The target was FmdE, a protein of the molybdenum formylmethanofuran dehydrogenase operon from Intestinibacter; the sequence used may be one domain of it. The binder was a 123-residue nanobody. Every structure and every effect on binding described here is a computational prediction, with no measurement behind it.

Target sequence: MKFDKELWEKVTEFHGHKCPGIAMGFKMCEAVVLEMDVNTLEDEVICISENKTCPVDAVRFIFGCTEDNQKLEIRPSDNLAFSFFNKVNGEKLKVQLRELNKDKKMDKNECMNYILNANPFDLVVFSEPVFGF

Starting design: QVQLQESGGGLVQAGGSLRLSCAASGRTFSLYNMGWFRQAPGKEREFVTAISATDGSTNYADSVKGRFTISRDNAKNTAYLQMNSLKPEDTAVYYCAGQRSTSDLKEEYFLYWGQGTQVTVSS

Co-folded model of the target and the binder:
């Protein structure tokens, strides 16, 4: 899967609008796909999300993880974090968004473009999931 | 997926030296910071040292500074731990660990782990 303009447009169409939140989710998913051996079309992936707002729609669209299909569970915290388990190959990881630089003031469009243009690995940290799957 | 395998552990007398190796496979080794952790019986696992993938900079726990040296060979996909002036307190299982090069050097951010190799330092 390529994280290009075409995918971005599809994700934002699914979400219903463009915002910094869905851009954060998009980039976090990009980081996961680059680090974890996952085929988003063929693999069975489970997600526990600590976020319940805009970013989680990127997970729903890109990984097909939803509450309705029992592949997404929301366990809210103060962190923007997703924990993934690939049932096909047994790989797991947690991705968490870093605190963004507070020294620069940006409107919504500037913030969204900053996020979209960033190297995904500069935006996130990986760790072992603390949740059982 | 990155697979890590330690080797070079064993029994050594106090004051002696030992060199550990950590062979990596699965993904591009040069993308990952490499670290060594250790766990003595009945104790929590503790950080020993790490080496940056980006610039080769190193960090050491105070207990090993001046005695231990971490290095890496990207052509061989291998990290090394040279342990000199060994003490009985260095007795532990030593684990090689890897993390993405942009991560902070916290144990929780090391994603890949070897199975460990036993180092025993006799007095």
């Amino acid at each position: 899967m390529k994280f290009d303009k075409e995918l971005w447009e599809k994700v934002t169409e699914f979400h219903g609008h463009k915002c910094p939140g869905i851009a954060m989710g998009f980039k976090m998913c990009e980081a996961v796909v680059l680090e974890m051996d996952v085929n988003t079309l063929e693999d069975e992936v489970i997600c526990i999300s600590e976020n319940k707002t805009c970013p989680v729609d990127a997970v729903r669209f890109i990984f097909g993880c939803t509450e309705d299909n029992q592949k997404l569970e929301i366990r809210p915290s103060d962190n923007l974090a997703f924990s993934f388990f690939n049932k096909v190959n047994g790989e797991k990881l947690k991705v968490q968004l870093r605190e963004l630089n507070k020294d620069k003031k940006m409107d919504k469009n500037e913030c969204m473009n900053y996020i979209l243009n960033a190297n995904p690995f500069d935006l996130v940290v990986f760790s072992e999931p603390v949740f059982g799957f | 997926q990155v697979q890590l395998q330690e080797s070079g552990g064993g029994l050594v007398q106090a004051g002696g030296s030992l060199r550990l190796s950590c062979a990596a496979s699965g993904r591009t080794f040069s993308l990952y910071n490499m670290g060594w952790f250790r766990q003595a019986p009945g104790k929590e696992r503790e950080f020993v040292t790490a080496i940056s993938a980006t610039d080769g900079s190193t960090n050491y726990a105070d207990s090993v500074k001046g005695r231990f040296t971490i290095s890496r060979d990207n052509a061989k996909n291998t990290a090394y731990l040279q342990m000199n002036s060994l003490k009985p307190e260095d007795t532990a299982v030593y684990y090689c660990a890897g993390q993405r090069s942009t991560s902070d050097l916290k144990e929780e951010y090391f994603l890949y782990w070897g199975q460990g190799t036993q180092v025993t330092v006799s007095s």

Residues are numbered sequentially along each chain, not by an antibody scheme. The starting nanobody sat on the target mainly through its CDR1 and CDR3 loops. Binder Tyr32 in CDR1 and Tyr112 in CDR3 hydrogen bonded to the target's helical Glu35, and Arg100 in CDR3 formed a salt bridge with it while lying against target Phe121 and Phe126. Binder Arg27 in CDR1 hydrogen bonded to the backbone of target Leu34 and Glu35 and paired with target Asp37.

Elsewhere in CDR3, Thr102 met target Arg98 and Phe121, Tyr109 rested on target Val125, and Leu111 on target Leu93 and Ser127. Framework Gln1 touched target Glu91.

## Candidate 1: N33D and K106P

With N33D in CDR1 and K106P in CDR3, the nanobody was predicted to bind more weakly than the starting design. Neither Asn33 nor Lys106 had held a steady contact with the target, and the candidate could not be placed reliably, so contacts do not explain the result. The added negative charge or the proline may have disturbed the loops.

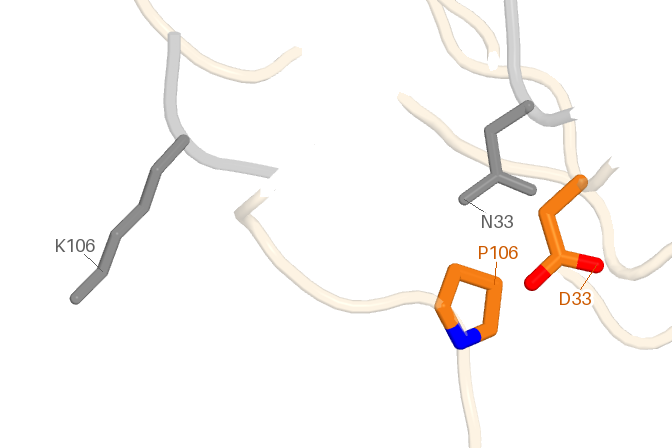
N33D and K106P, with old side chains in gray and new ones in orange; target residues, blue in the close-ups, are too distant to appear here. Throughout, dashed lines are the polar contacts of just the one model drawn; the text follows the consensus of the predictions, so the two can differ.

## Candidate 2: R100D and E108N

The CDR3 replacements R100D and E108N were computed to be strongly unfavorable. Binder Arg100 had paired with target Glu35 and lain against Phe121 and Phe126, whereas binder Glu108 had only grazed target Phe126, Ser127 and Glu128. No dependable pose emerged. Aspartate at 100 would bring a negative charge toward Glu35, a plausible cause, though the replacements were not separated.

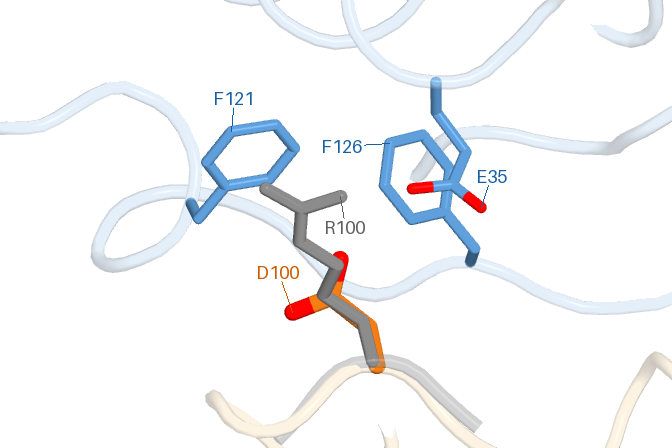
R100D laid onto the earlier design's pose, with target Glu35, Phe121 and Phe126.

## Candidate 3: Y32K and R100I

Combining Y32K with R100I was expected to hurt greatly. Both original side chains had bonded to target Glu35, and without them the binding position was uncertain. Isoleucine is hydrophobic but cannot form a salt bridge. Lysine could in principle supply one, yet a positive charge at 32 evidently did not rescue this pair.

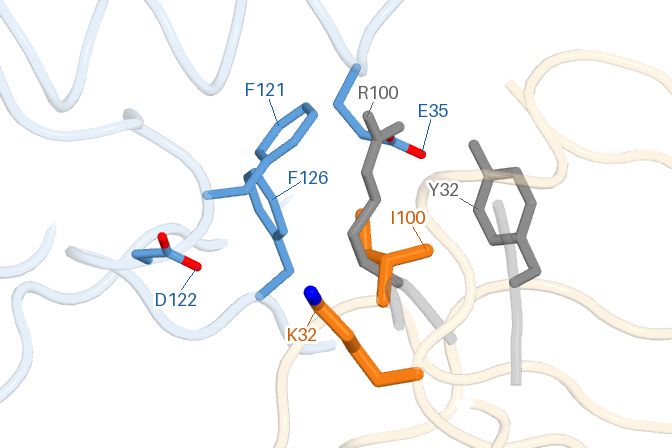
R100I and Y32K, with target Glu35, Phe121, Asp122 and Phe126.

## Candidate 4: R100F and E108F

A candidate carrying R100F and E108F was predicted to bind far more weakly. It had no well-defined pose. A ring at binder position 100 might seem suited to target Phe121 and Phe126, but it gave up the charge pairing with Glu35. The second ring replaced a glutamate at the fringe of the interface, and its share of the loss is unknown.

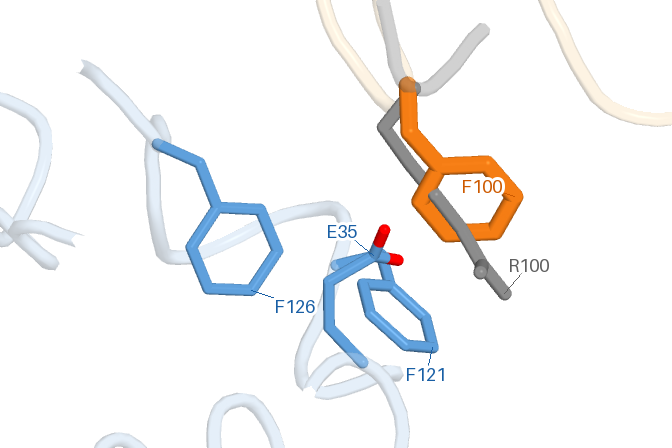
R100F laid onto the earlier design's pose, with target Glu35, Phe121 and Phe126.

## Candidate 5: R100H

On its own, R100H was computed to be unfavorable. This isolated binder Arg100, and losing it was enough to leave the complex without a reliable arrangement. Histidine is shorter and mostly uncharged at neutral pH. The site probably suits arginine because its long side chain can lie along the target's phenylalanines while presenting a positive charge to Glu35.

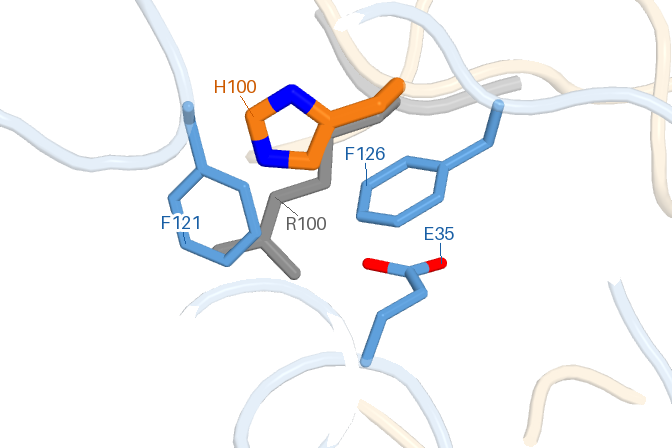
R100H, with target Glu35, Phe121 and Phe126.

## Candidate 6: S52R and T102P

With S52R in CDR2 and T102P in CDR3, the nanobody was predicted to bind more tightly, and it became the best design so far. Position 52 had no steady target contact as either serine or arginine. Binder Thr102 had hydrogen bonded through its backbone to target Arg98, and had both packed against target Phe121 and hydrogen bonded to that residue's backbone.

Pro102 gave up the bond to Phe121, kept the other contacts and also touched target Asp122. Proline restricts the backbone, so it may have steadied CDR3 in a suitable shape, although this pair cannot show which replacement was responsible. Both were carried forward.

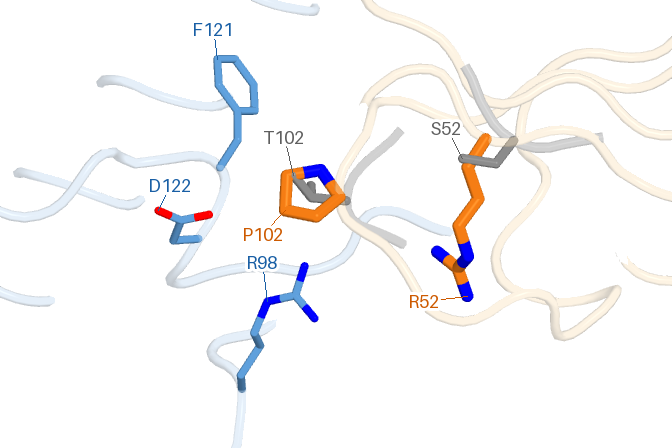
T102P and S52R, with target Arg98, Phe121 and Asp122.

## Candidate 7: Y112F

The single replacement Y112F was expected to hurt severely relative to the new best design. Binder Tyr112 had hydrogen bonded to target Glu35, and the phenylalanine version could not be positioned with confidence. The two residues differ only by a hydroxyl, which points to that hydrogen bond as an important part of the interface.

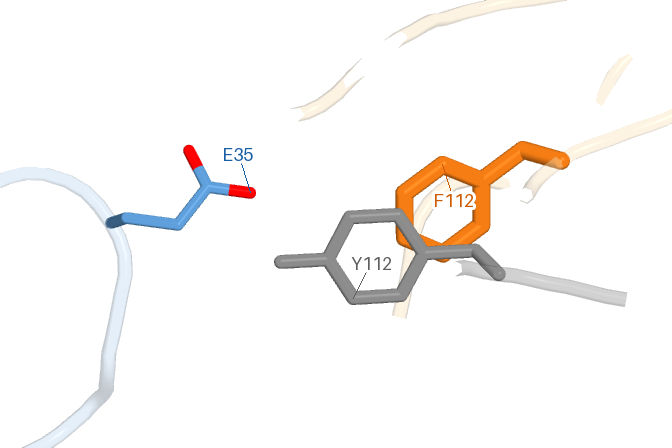
Y112F, with target Glu35.

## Candidate 8: Y32W and E108Y

Together, Y32W and E108Y were computed to be highly unfavorable. Binder Tyr32 had both packed against target Glu35 and hydrogen bonded to it, while Glu108 had only brushed the target. The candidate found no convincing pose. Tryptophan is larger and holds its donor in a different place, so it may have fitted Glu35 poorly, but the added bulk at 108 could also have contributed.

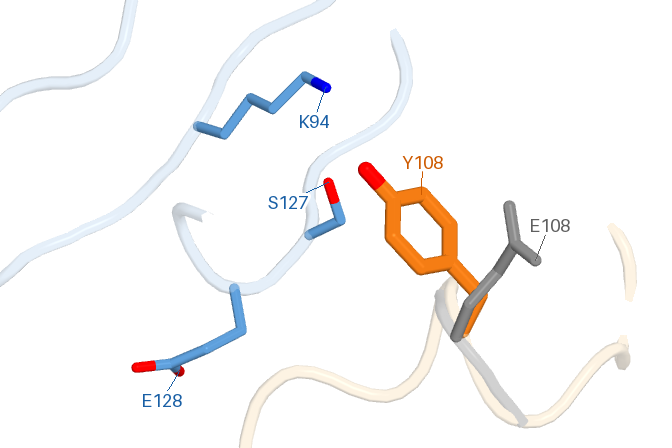
E108Y laid onto the earlier design's pose, with target Lys94, Ser127 and Glu128.

## Candidate 9: L111F and Y112F

The neighboring replacements L111F and Y112F gave a nanobody predicted to bind much more weakly. Binder Leu111 had rested on target Leu93, Ser127 and Glu128, with Tyr112 bonded to Glu35; afterward the placement was unresolved. Since Y112F alone had produced a large loss, this said little about phenylalanine at 111, except that it did not compensate.

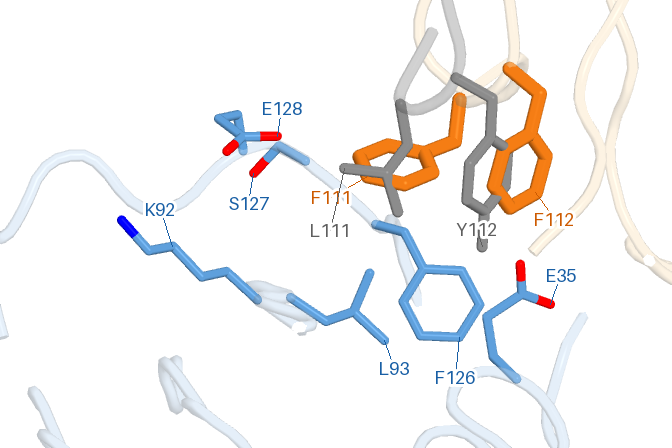
L111F and Y112F, with target Glu35, Lys92, Leu93, Phe126, Ser127 and Glu128.

## Candidate 10: L31D

In CDR1, L31D was computed to be favorable, and it joined S52R and T102P in the best design so far. Neither leucine nor aspartate touched the target steadily, so direct contacts do not account for the gain. A polar residue may suit this loop position better, or may influence how the adjacent binder Tyr32 is presented.

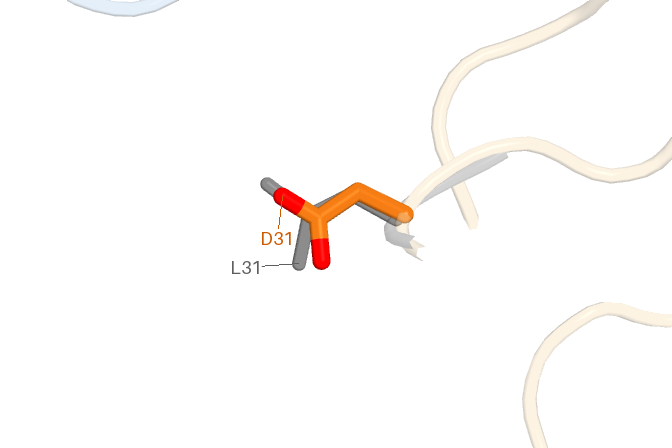
L31D, with no target residue near enough to be drawn.

## Candidate 11: L111V and Y112R

Pairing L111V with Y112R was expected to hurt. Val111 kept the leucine's contacts, which in the best design so far were with target Leu93, Phe126 and Ser127. Arg112 replaced the tyrosine's hydrogen bond and packing at target Glu35 with salt bridges to Glu35 and Glu91 and a hydrogen bond to the Glu35 backbone.

Meanwhile, binder Arg27 lost its packing on Glu35 and its bonds to the backbone of target Leu34 and Glu35. The new arginine may have displaced it, so that attractive new charge pairs came at the cost of existing contacts. A penalty from the smaller valine could not be excluded.

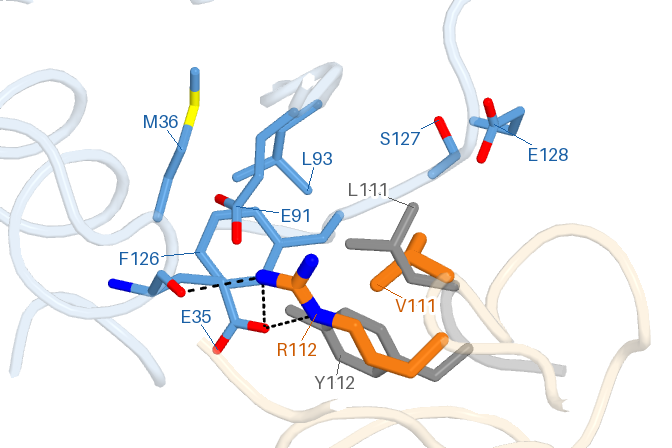
L111V and Y112R, with target Glu35, Met36, Glu91, Leu93, Phe126, Ser127 and Glu128.

## Candidate 12: Y32L

Y32L alone was predicted to weaken binding sharply. The hydrogen bond and packing between binder Tyr32 and target Glu35 gave way to an uncertain pose. Leucine has neither the flat ring nor the hydroxyl. Taken with the lysine and tryptophan candidates, this suggested that the position needs tyrosine's particular shape and donor placement.

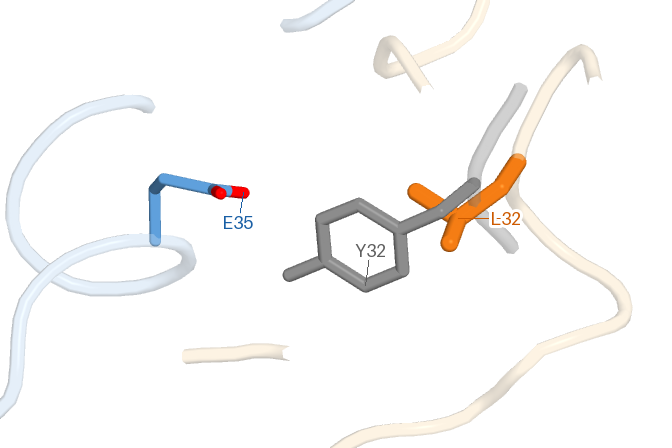
Y32L, with target Glu35.

## Candidate 13: L111I

L111I was computed to be roughly neutral, and leucine was retained. Binder Ile111 still lay against target Phe126 and Ser127 but no longer against Leu93, and binder Tyr112 lost its packing on Glu35. These contacts seemed to tolerate some rearrangement when position 111 held an aliphatic side chain of the same size.

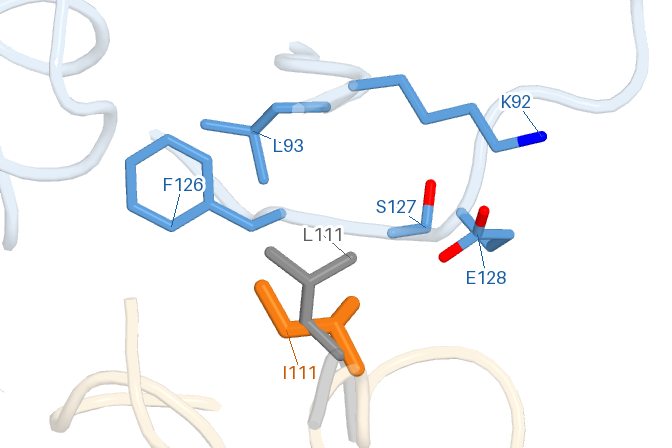
L111I, with target Lys92, Leu93, Phe126, Ser127 and Glu128.

## Candidate 14: D31L and P102T

Restoring two starting residues through D31L and P102T was expected to hurt a great deal. Position 31 stayed out of steady contact. Binder Thr102 kept the proline's contacts with target Arg98 and Phe121 and regained its hydrogen bond to the Phe121 backbone, so the contacts do not explain the loss. Undoing the favorable L31D presumably contributed, and the Arg52 that remained was not enough to preserve the gains.

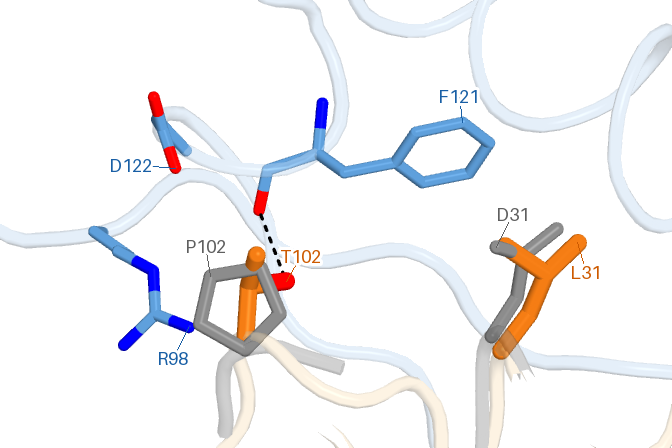
P102T and D31L, with target Arg98, Phe121 and Asp122.

## Candidate 15: R100Q and L111M

The combination of R100Q and L111M was computed to be very unfavorable. Binder Arg100 had spanned target Glu35, Phe121 and Phe126, and Leu111 had covered Leu93, Phe126 and Ser127; no trustworthy pose remained. Glutamine can donate hydrogen bonds but lacks arginine's charge and reach, which fits the earlier losses at 100. The effect of methionine could not be separated.

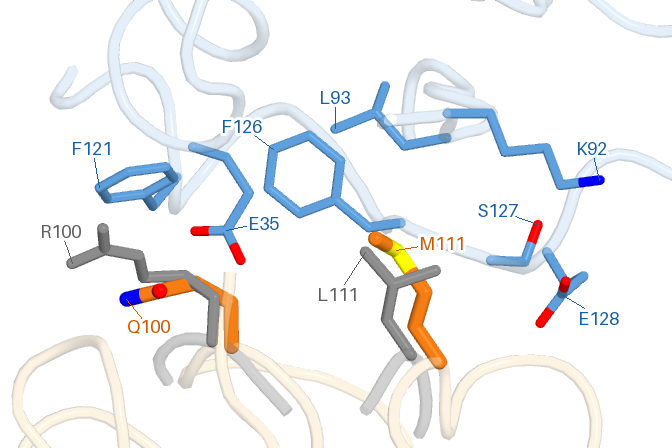
L111M and R100Q, with target Glu35, Lys92, Leu93, Phe121, Phe126, Ser127 and Glu128.

## Candidate 16: Y112F

Y112F, this time in a design containing Asp31, was predicted to bind far more weakly. Here a pose was obtained. Where binder Tyr112 had hydrogen bonded to target Glu35 and packed against it, Phe112 made only glancing contact. The agreement with candidate 7 strengthened the inference that the hydroxyl holds this ring against the glutamate.

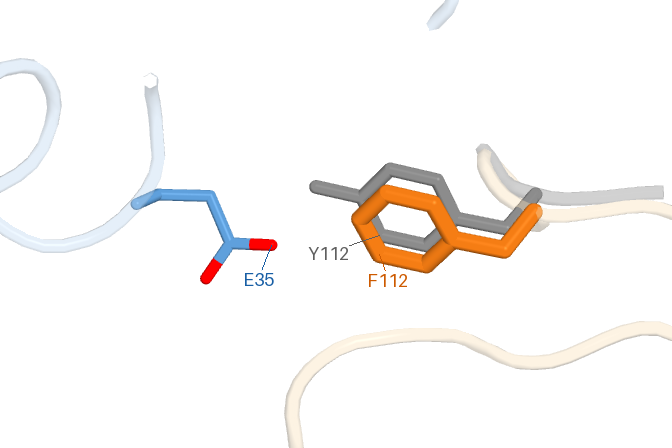
Y112F, with target Glu35.

## Candidate 17: R52S and P102T

The reversions R52S and P102T were computed to be markedly unfavorable. Position 52 remained without a steady contact, and binder Thr102 recovered its bond to the backbone of target Phe121 while keeping the proline's contacts. Binder Arg100, however, lost its packing on target Glu35 and Phe126.

Proline at 102 may therefore help position the nearby arginine. Its removal was common to this candidate and candidate 14, but it was never changed alone, so a role for Arg52 stayed open.

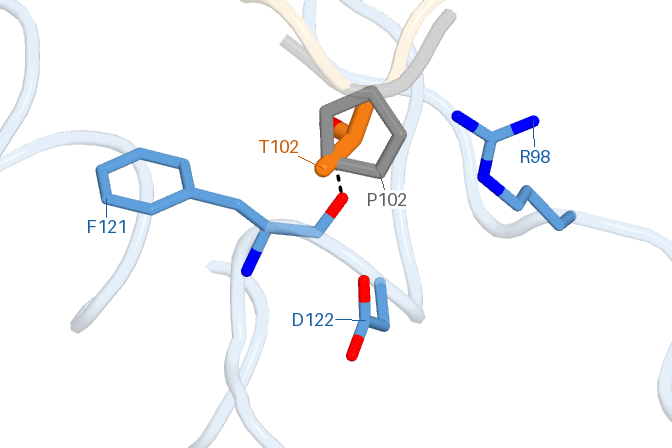
P102T, with target Arg98, Phe121 and Asp122.

## Candidate 18: Y32L and R100D

Y32L together with R100D was expected to hurt badly. The pair removed binder Tyr32's hydrogen bond and Arg100's salt bridge to target Glu35, and left no credible pose. Y32L had been very costly alone, and aspartate at 100 probably added repulsion from the glutamate.

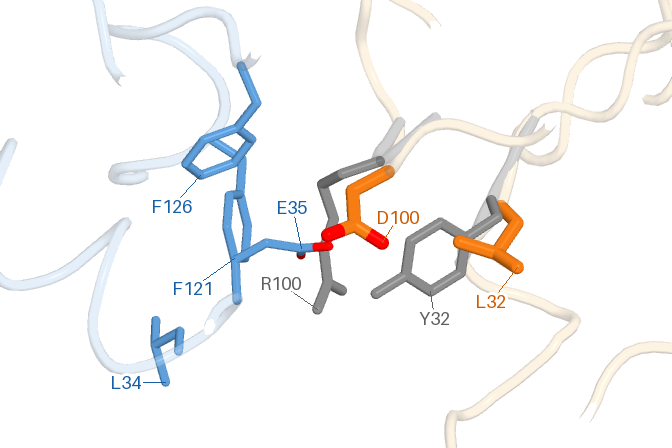
R100D and Y32L laid onto the earlier design's pose, with target Leu34, Glu35, Phe121 and Phe126.

## The resulting design

The best design overall was candidate 10, carrying L31D, S52R and T102P. It was predicted to bind far more tightly than the start, with moderate confidence in the modelled interface.

Final design: QVQLQESGGGLVQAGGSLRLSCAASGRTFSDYNMGWFRQAPGKEREFVTAIRATDGSTNYADSVKGRFTISRDNAKNTAYLQMNSLKPEDTAVYYCAGQRSPSDLKEEYFLYWGQGTQVTVSS

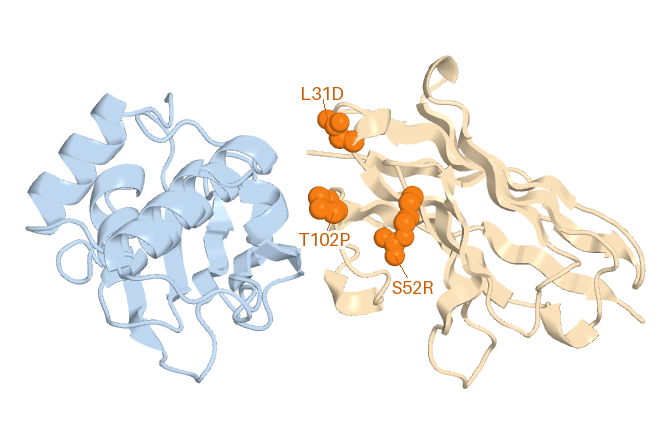
The whole final complex, with the target in pale blue, the binder in pale orange and the side chains that differ from the start as orange spheres.

## What the target wants from a binder

The predictions favored a binder built around target Glu35. That meant tyrosines at binder positions 32 and 112 to hydrogen bond to it, and arginine at 100 to pair with it while lying against target Phe121 and Phe126. Binder Arg27 held the adjoining target backbone, Tyr109 covered Val125 and Gln1 met Glu91, although none of these was varied.

At binder position 111, facing target Leu93, Phe126 and Ser127, leucine and isoleucine served about equally. Proline at 102, against target Arg98 and Phe121, was favored in combination with Arg52, and aspartate was favored at 31. Positions 31 and 52 had no steady target contact, so their roles remained unexplained.

The predictions argued against removing the hydroxyl at 112, replacing Tyr32, or putting a shorter, neutral or acidic residue at 100. They also cautioned against judging a replacement by its new bonds alone, since candidates that gained salt bridges at 112 or a hydrogen bond at 102 were still computed to bind more weakly.